The target is a YbjN domain-containing protein from Streptosporangiaceae.

Target sequence: MAMPSYDLDVLRAAFPAWSLFCSDAGVFYATRRGVHLRNADIDKGLRQTVSANDAETFVSLLRDQTRMAVRS

Starting nanobody, numbered sequentially along the chain: EVQLVESGGGLVQPGGSLTLSCAASGFAVSEFFMAWYRQAPGKKRELVAGIYRGVPPSYADSVKGRFTISRDNAKNSVYLQMNSLRAEDTAVYYCAATDLGIVIGGRLLYYWGQGTLVTVSS

Backbone model:
């Protein structure tokens, strides 16, 4: 079952640094807003865009990316 | 055991103010996405306001500038200050919490209070 729009609204509120959407095929995408990652950031594991075929993986990716950015 | 207990609802005149409180137990409000939802008769439940860790609070467009969500970590409580109330704010208000966990079926896992009724009427 695809994530309903209000769950996506909660994720948008929780991860405001990301632009989030879910495609018609059920794939979740998140792209960082207004930030161009440096090579050093990418080498540490930061990604400009993440995607996942299921909601659990998607939220885990967002949490991991947020944790990495704070600790950098 | 997770519990959320709302209070502060009641009857108020248009233009008036109310403060809703949500006392949480079984988890720390500082760690969860805490939210207020409301449901008017015959309408779908809607997100009114949310607060999560250090992120600036979010609000529905219909309440921006009138409602303020806040959190007191020492009391493990969340509040909704409602000012300039209008008839269309009449609803049952629910405190909600999620650690952003996902259950089978791809839905966020939420904990809900029982709700507190706010009636805005002359």
């Amino acid at each position: 079952m695809a994530m309903p729009s209000y769950d996506l609204d909660v994720l948008r509120a929780a991860f405001p640094a990301w632009s989030l959407f879910c495609s018609d095929a059920g794939v979740f995408y998140a792209t960082r807003r207004g930030v161009h990652l440096r090579n050093a950031d990418i080498d540490k594991g930061l990604r400009q865009t993440v995607s996942a075929n299921d909601a659990e993986t998607f939220v885990s990716l967002l949490r991991d990316q947020t944790r990495m950015a704070v600790r950098s | 055991e997770v519990q959320l207990v709302e209070s502060g609802g009641g009857l108020v005149q248009p233009g008036g103010s109310l403060t809703l409180s949500c006392a949480a137990s079984g988890f720390a409000v500082s760690e969860f996405f805490m939210a207020w939802y409301r449901q008017a008769p015959g309408k779908k439940r809607e997100l009114v306001a949310g607060i999560y860790r250090g992120v600036p609070p979010s609000y529905a467009d219909s309440v921006k500038g009138r409602f303020t969500i806040s959190r007191d970590n020492a009391k493990n409580s969340v509040y909704l200050q409602m000012n300039s109330l209008r008839a269309e704010d009449t609803a049952v208000y629910y405190c909600a919490a999620t650690d952003l966990g996902i259950v089978i079926g791809g839905r966020l896992l939420y904990y809900w209070g029982q709700g507190t009724l706010v009636t805005v009427s002359s």

All structures and outcomes described here are computed predictions, not experimental measurements.

The first design makes the mutation L100->E in the binder's CDR3. L100 rests against target F15, and its backbone hydrogen-bonds to target R63. Under this mutation, the predicted interface becomes far weaker, so the starting nanobody remains the parent sequence, the best design so far. No reliable pose emerges, probably because burying a charge beside F15 is costly.

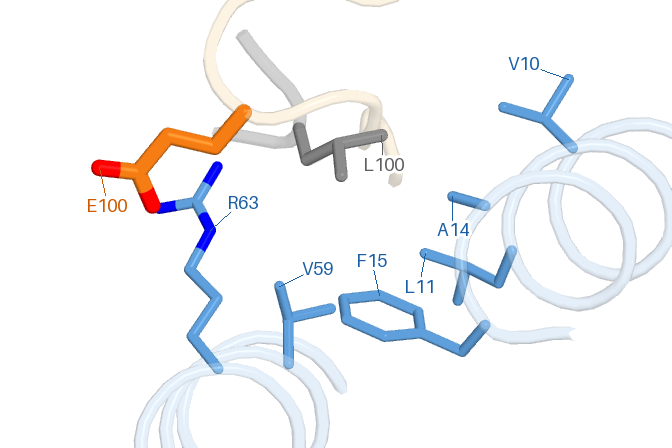
L100->E laid onto the parent's pose, with the old side chain gray, the new one orange and target residues, including F15 and R63, blue. Each close-up shows one of several predicted models, with close polar atoms joined by dashes; some don't hold up in repeat predictions, and the text doesn't count them.

The next design tests L108->H in CDR3. L108 contacts target D7 and V10 and makes a backbone hydrogen bond to D7. Compared with the parent sequence, it fares far worse and is dropped. The binder cannot be placed confidently. Histidine could offer the same backbone bond, so the likely loss is nonpolar packing.

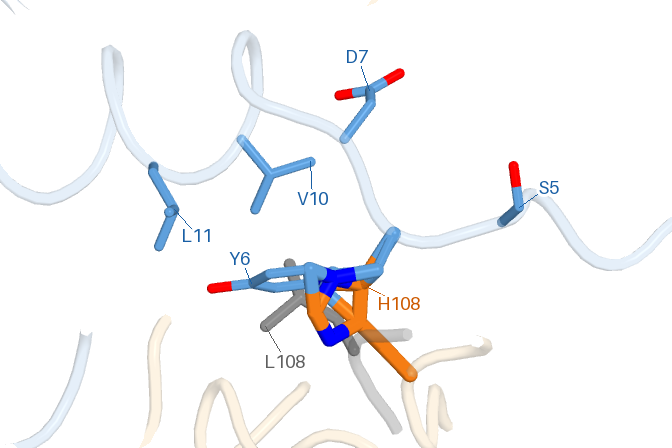
L108->H beside target D7, V10 and L11.

G106->M/L108->N replaces the same leucine along with a CDR3 glycine that only grazes target M3 and A55. The prediction places the pair far below the parent sequence, and neither is kept. The pose is uncertain. Another polar residue at 108 is a plausible cause, though the methionine may contribute.

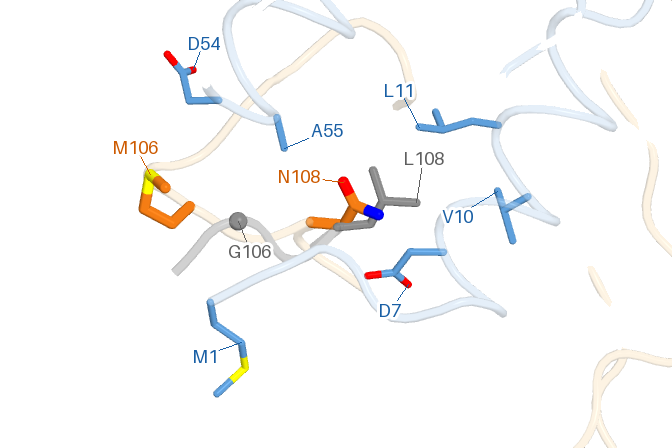
G106->M/L108->N laid onto the parent's pose, near target D7, V10 and A55.

L100->Q puts a neutral amide in place of the leucine against target F15. Predicted binding is severely impaired, and leucine stays. No dependable pose is found. Since glutamine fails as glutamate does, the problem seems to be polarity rather than charge alone.

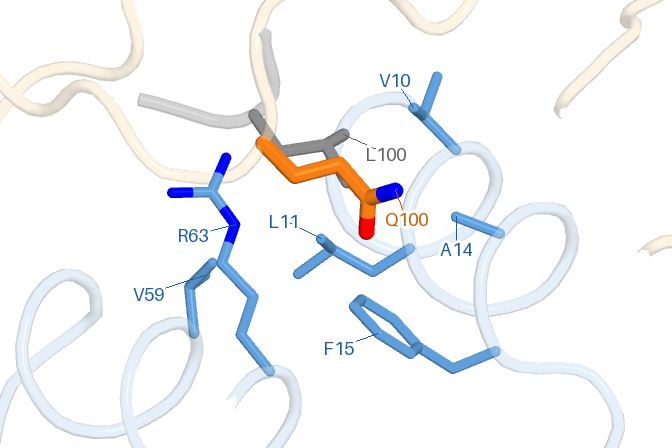
L100->Q laid onto the parent's pose, near target F15, V59 and R63.

L108->H/Y110->H changes both the leucine on target D7 and V10 and a CDR3 tyrosine that lies against target Y6 and D7, hydrogen-bonding to the latter. Engineered into the parent sequence, the pair loosens predicted binding and is discarded. With no trustworthy pose, contacts cannot explain why the loss is smaller than for L108->H alone.

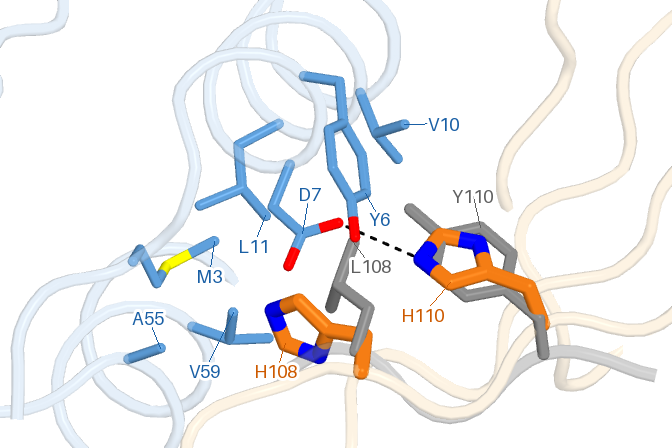
L108->H/Y110->H beside target Y6, D7 and V10.

F33->V shrinks a CDR1 residue that covers V10, A13 and A14 on a target helix. If it is applied, binding is expected to fall sharply, so F33 stays. The binder finds no clear placement, suggesting that valine, although nonpolar, is too small to span this patch.

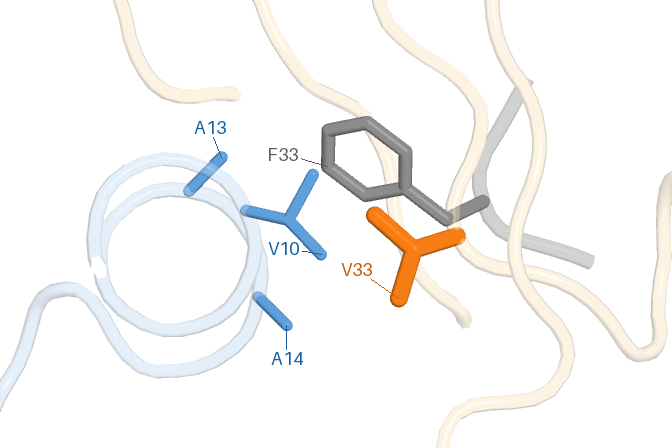
F33->V facing target V10, A13 and A14.

V55->E/L108->F alters a CDR2 valine touching target P16 and the leucine on target D7 and V10. Under these mutations, the modelled interface becomes stronger, and this design becomes the parent sequence. The pose shifts. E55 meets target F15, P16 and T66 and hydrogen-bonds to W18 and the A17 backbone, while F108 nestles among target Y6, V10, L11 and V59. Binder Y52 and P56 gain packing, R107 and Y110 lose hydrogen bonds, and R53 approaches target R67. New polar bonds and fuller nonpolar packing may both help, but neither mutation can be credited separately.

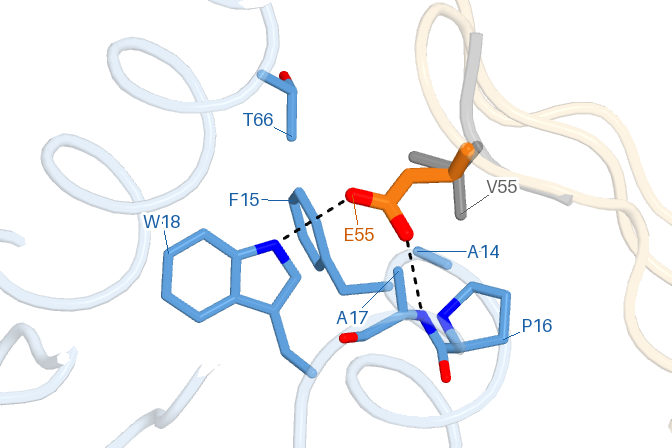
V55->E with the old binder laid onto the new pose, near target P16, A17, W18 and T66.

R53->D reverses a positive CDR2 charge lying near the likewise positive target R67. Against the parent sequence, the computed result is about equivalent, and R53 is retained. D53 merely brushes target T66, binder Y52 gains a hydrogen bond to target R63, and binder I102 leaves target E56. The apparent repulsion may cost little.

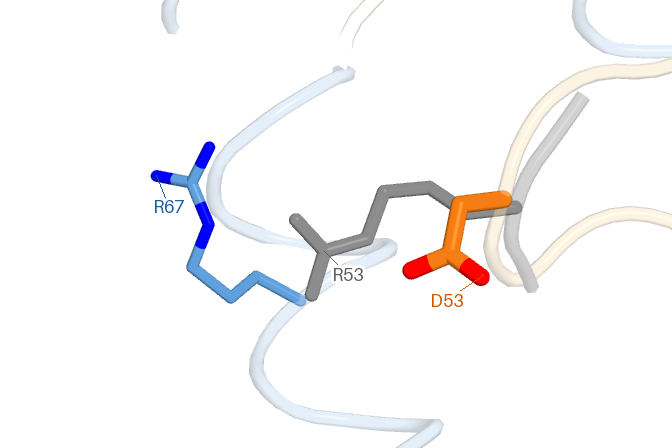
R53->D near target R67.

Y52->A removes a CDR2 ring that lies against target A14 and F15. The prediction places it about level with the parent sequence, which keeps Y52. Alanine still reaches A14, while binder E55 loses its contacts with target P16 and A17, and binder R53 moves clear of target R67. The ring seems dispensable, or these changes offset one another.

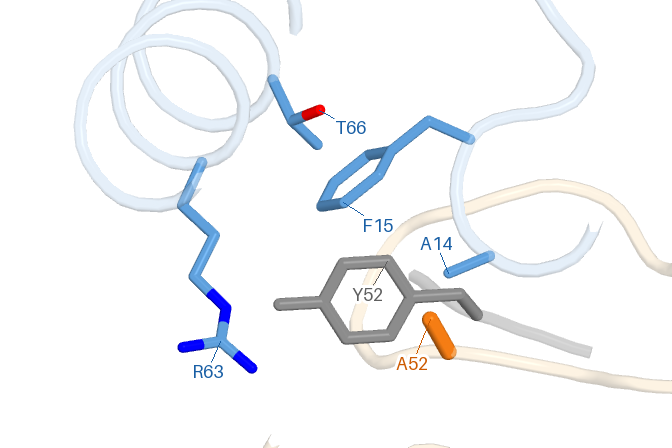
Y52->A beside target A14, F15 and R63.

E55->K reverses the charge of the residue that touches target F15, P16 and T66 and bonds to A17 and W18. Predicted binding is greatly impaired, and glutamate stays. No convincing pose remains. Lysine cannot accept hydrogen bonds as glutamate does, and target R63 and R67 may repel it.

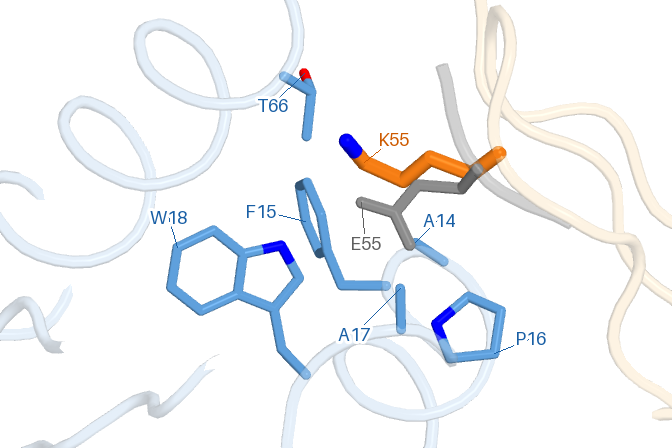
E55->K laid onto the parent's pose, near target F15, A17, W18 and T66.

P56->I replaces a CDR2 proline resting on target P16. Engineered into the parent sequence, it tightens predicted binding and is carried forward. I56 also touches P16, but binder E55 loses that contact and its bonds to target A17 and W18, and binder R53 nears target R63. These contacts do not explain the gain; removing proline's backbone constraint may let the loop settle better.

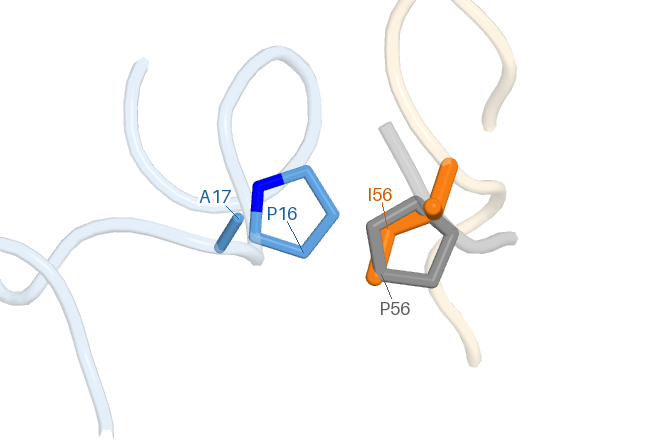
P56->I beside target P16 and A17.

G105->R adds a long, charged side chain at a CDR3 position with no consistent target contact. If it is applied, binding is expected to stay about flat, and it is not adopted. The arginine only skims target Y6 and probably remains largely in solvent.

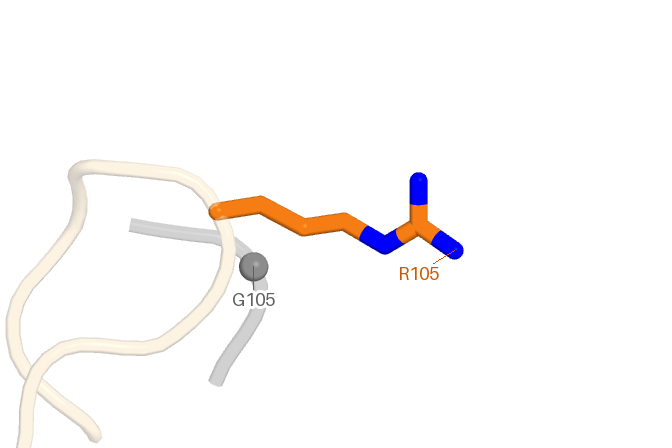
G105->R, with no target residue near enough to draw.

S58->N changes a CDR2 serine that touches target A13 and P16 and hydrogen-bonds to the A13 backbone. The predicted interface becomes neither clearly stronger nor weaker, so serine stays. Asparagine keeps the packing but loses the bond, while binder F108 gains contact with target V10. That bond appears not to be essential.

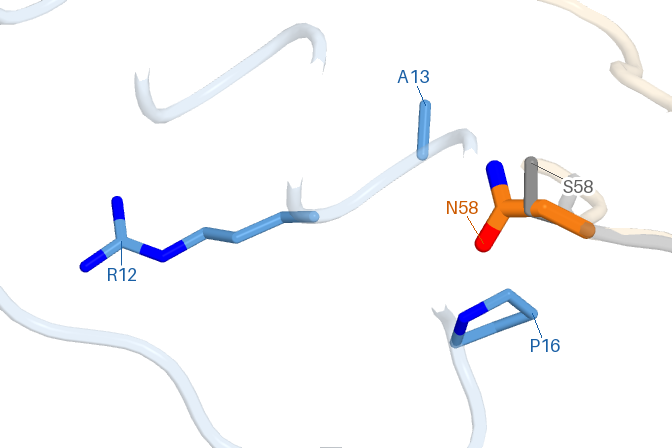
S58->N near target R12, A13 and P16.

I56->V shortens the side chain on target P16 by one carbon. Relative to the parent sequence, the prediction is roughly equivalent, and I56 is retained. Valine still meets P16, and binder F108 picks up target V10. Either branched side chain seems sufficient here.

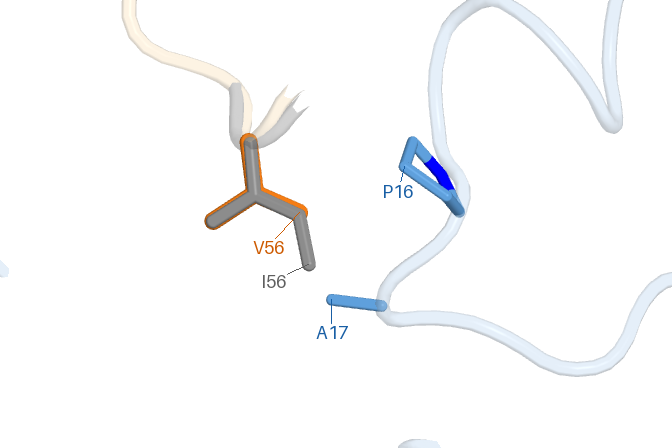
I56->V beside target P16 and A17.

F33->E puts an acid in place of the ring over target V10, A13 and A14. Modelling places it far below the parent sequence, and it is rejected. The pose is unresolved. As with valine, the broad ring is lost, and these nonpolar side chains probably offer no compensation for burying a charge.

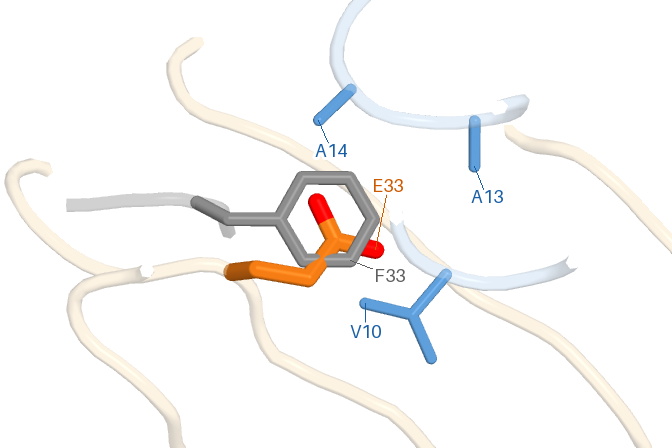
F33->E facing target V10, A13 and A14.

E55->K/F108->Y changes the glutamate, which now touches target F15 and hydrogen-bonds to T66, and the phenylalanine against target L11. Predicted binding is heavily impaired, and neither mutation is kept. No reliable pose is obtained. E55->K alone is very damaging in an earlier parent sequence, so the tyrosine cannot be judged from this pair.

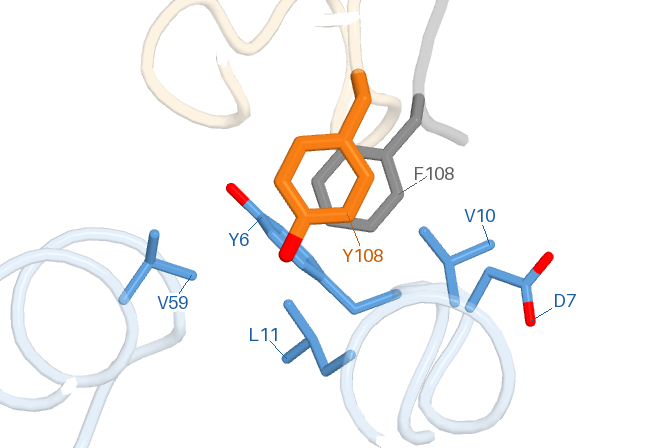
F108->Y among target Y6, V10, L11 and V59.

T98->I alters a CDR3 residue with no lasting contact with the target. Engineered into the parent sequence, it tightens predicted binding and is kept. I98 has no lasting contact either, but binder R107 gains packing with target P4, binder F108 reaches target M3, and binder Y110 recovers its hydrogen bond to target D7. The effect is probably indirect, through the shape of CDR3.

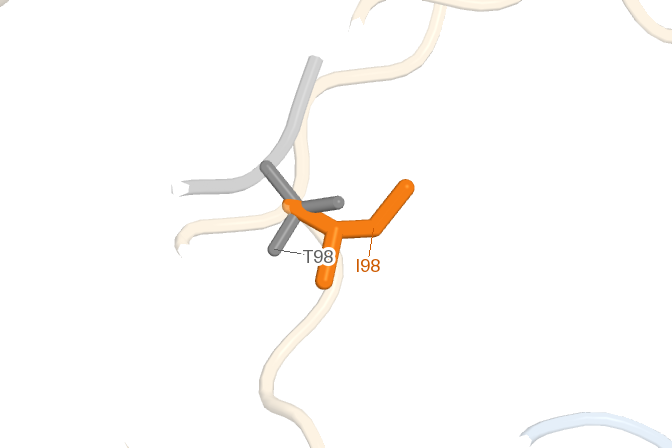
T98->I, with no target residue near enough to draw.

The best design overall is V55->E/P56->I/T98->I/L108->F. It ranks far above the starting nanobody, and its interface is predicted with confidence.

Final sequence: EVQLVESGGGLVQPGGSLTLSCAASGFAVSEFFMAWYRQAPGKKRELVAGIYRGEIPSYADSVKGRFTISRDNAKNSVYLQMNSLRAEDTAVYYCAAIDLGIVIGGRFLYYWGQGTLVTVSS

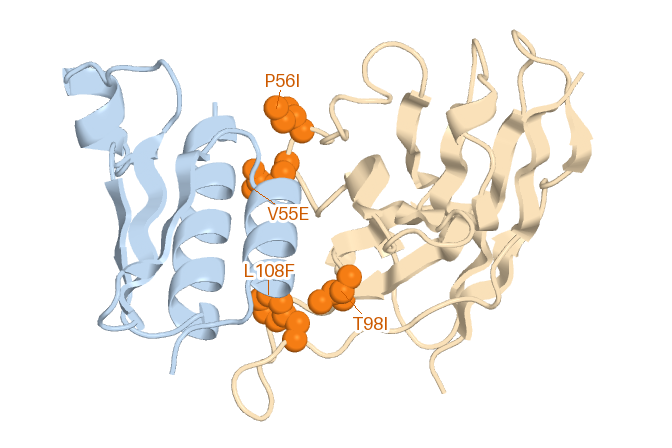
The final complex, with the target pale blue, the binder pale orange and side chains that differ from the start as orange spheres.

Against this target, the predictions favor nonpolar side chains at three binder positions: a broad ring at 33 over target V10, A13 and A14; leucine at 100, which ends up against target V59; and a hydrophobic residue at 108, where phenylalanine reaches target M3, D7 and L11. Hydrogen bonds surround this core, including those from binder Y110 and the F108 backbone to target D7, and from binder E55 to target T66. Glutamate at 55 and phenylalanine at 108 are favored as a pair, their separate contributions unknown.

The predictions also favor isoleucine or valine at binder position 56, against target P16, and isoleucine at 98, away from direct contact. Binder positions 52, 53, 58 and 105 each tolerate the one substitution tried. The changes they disfavor are polar or charged replacements for L100, histidine and probably asparagine at 108, a small or acidic residue at 33, and lysine at 55.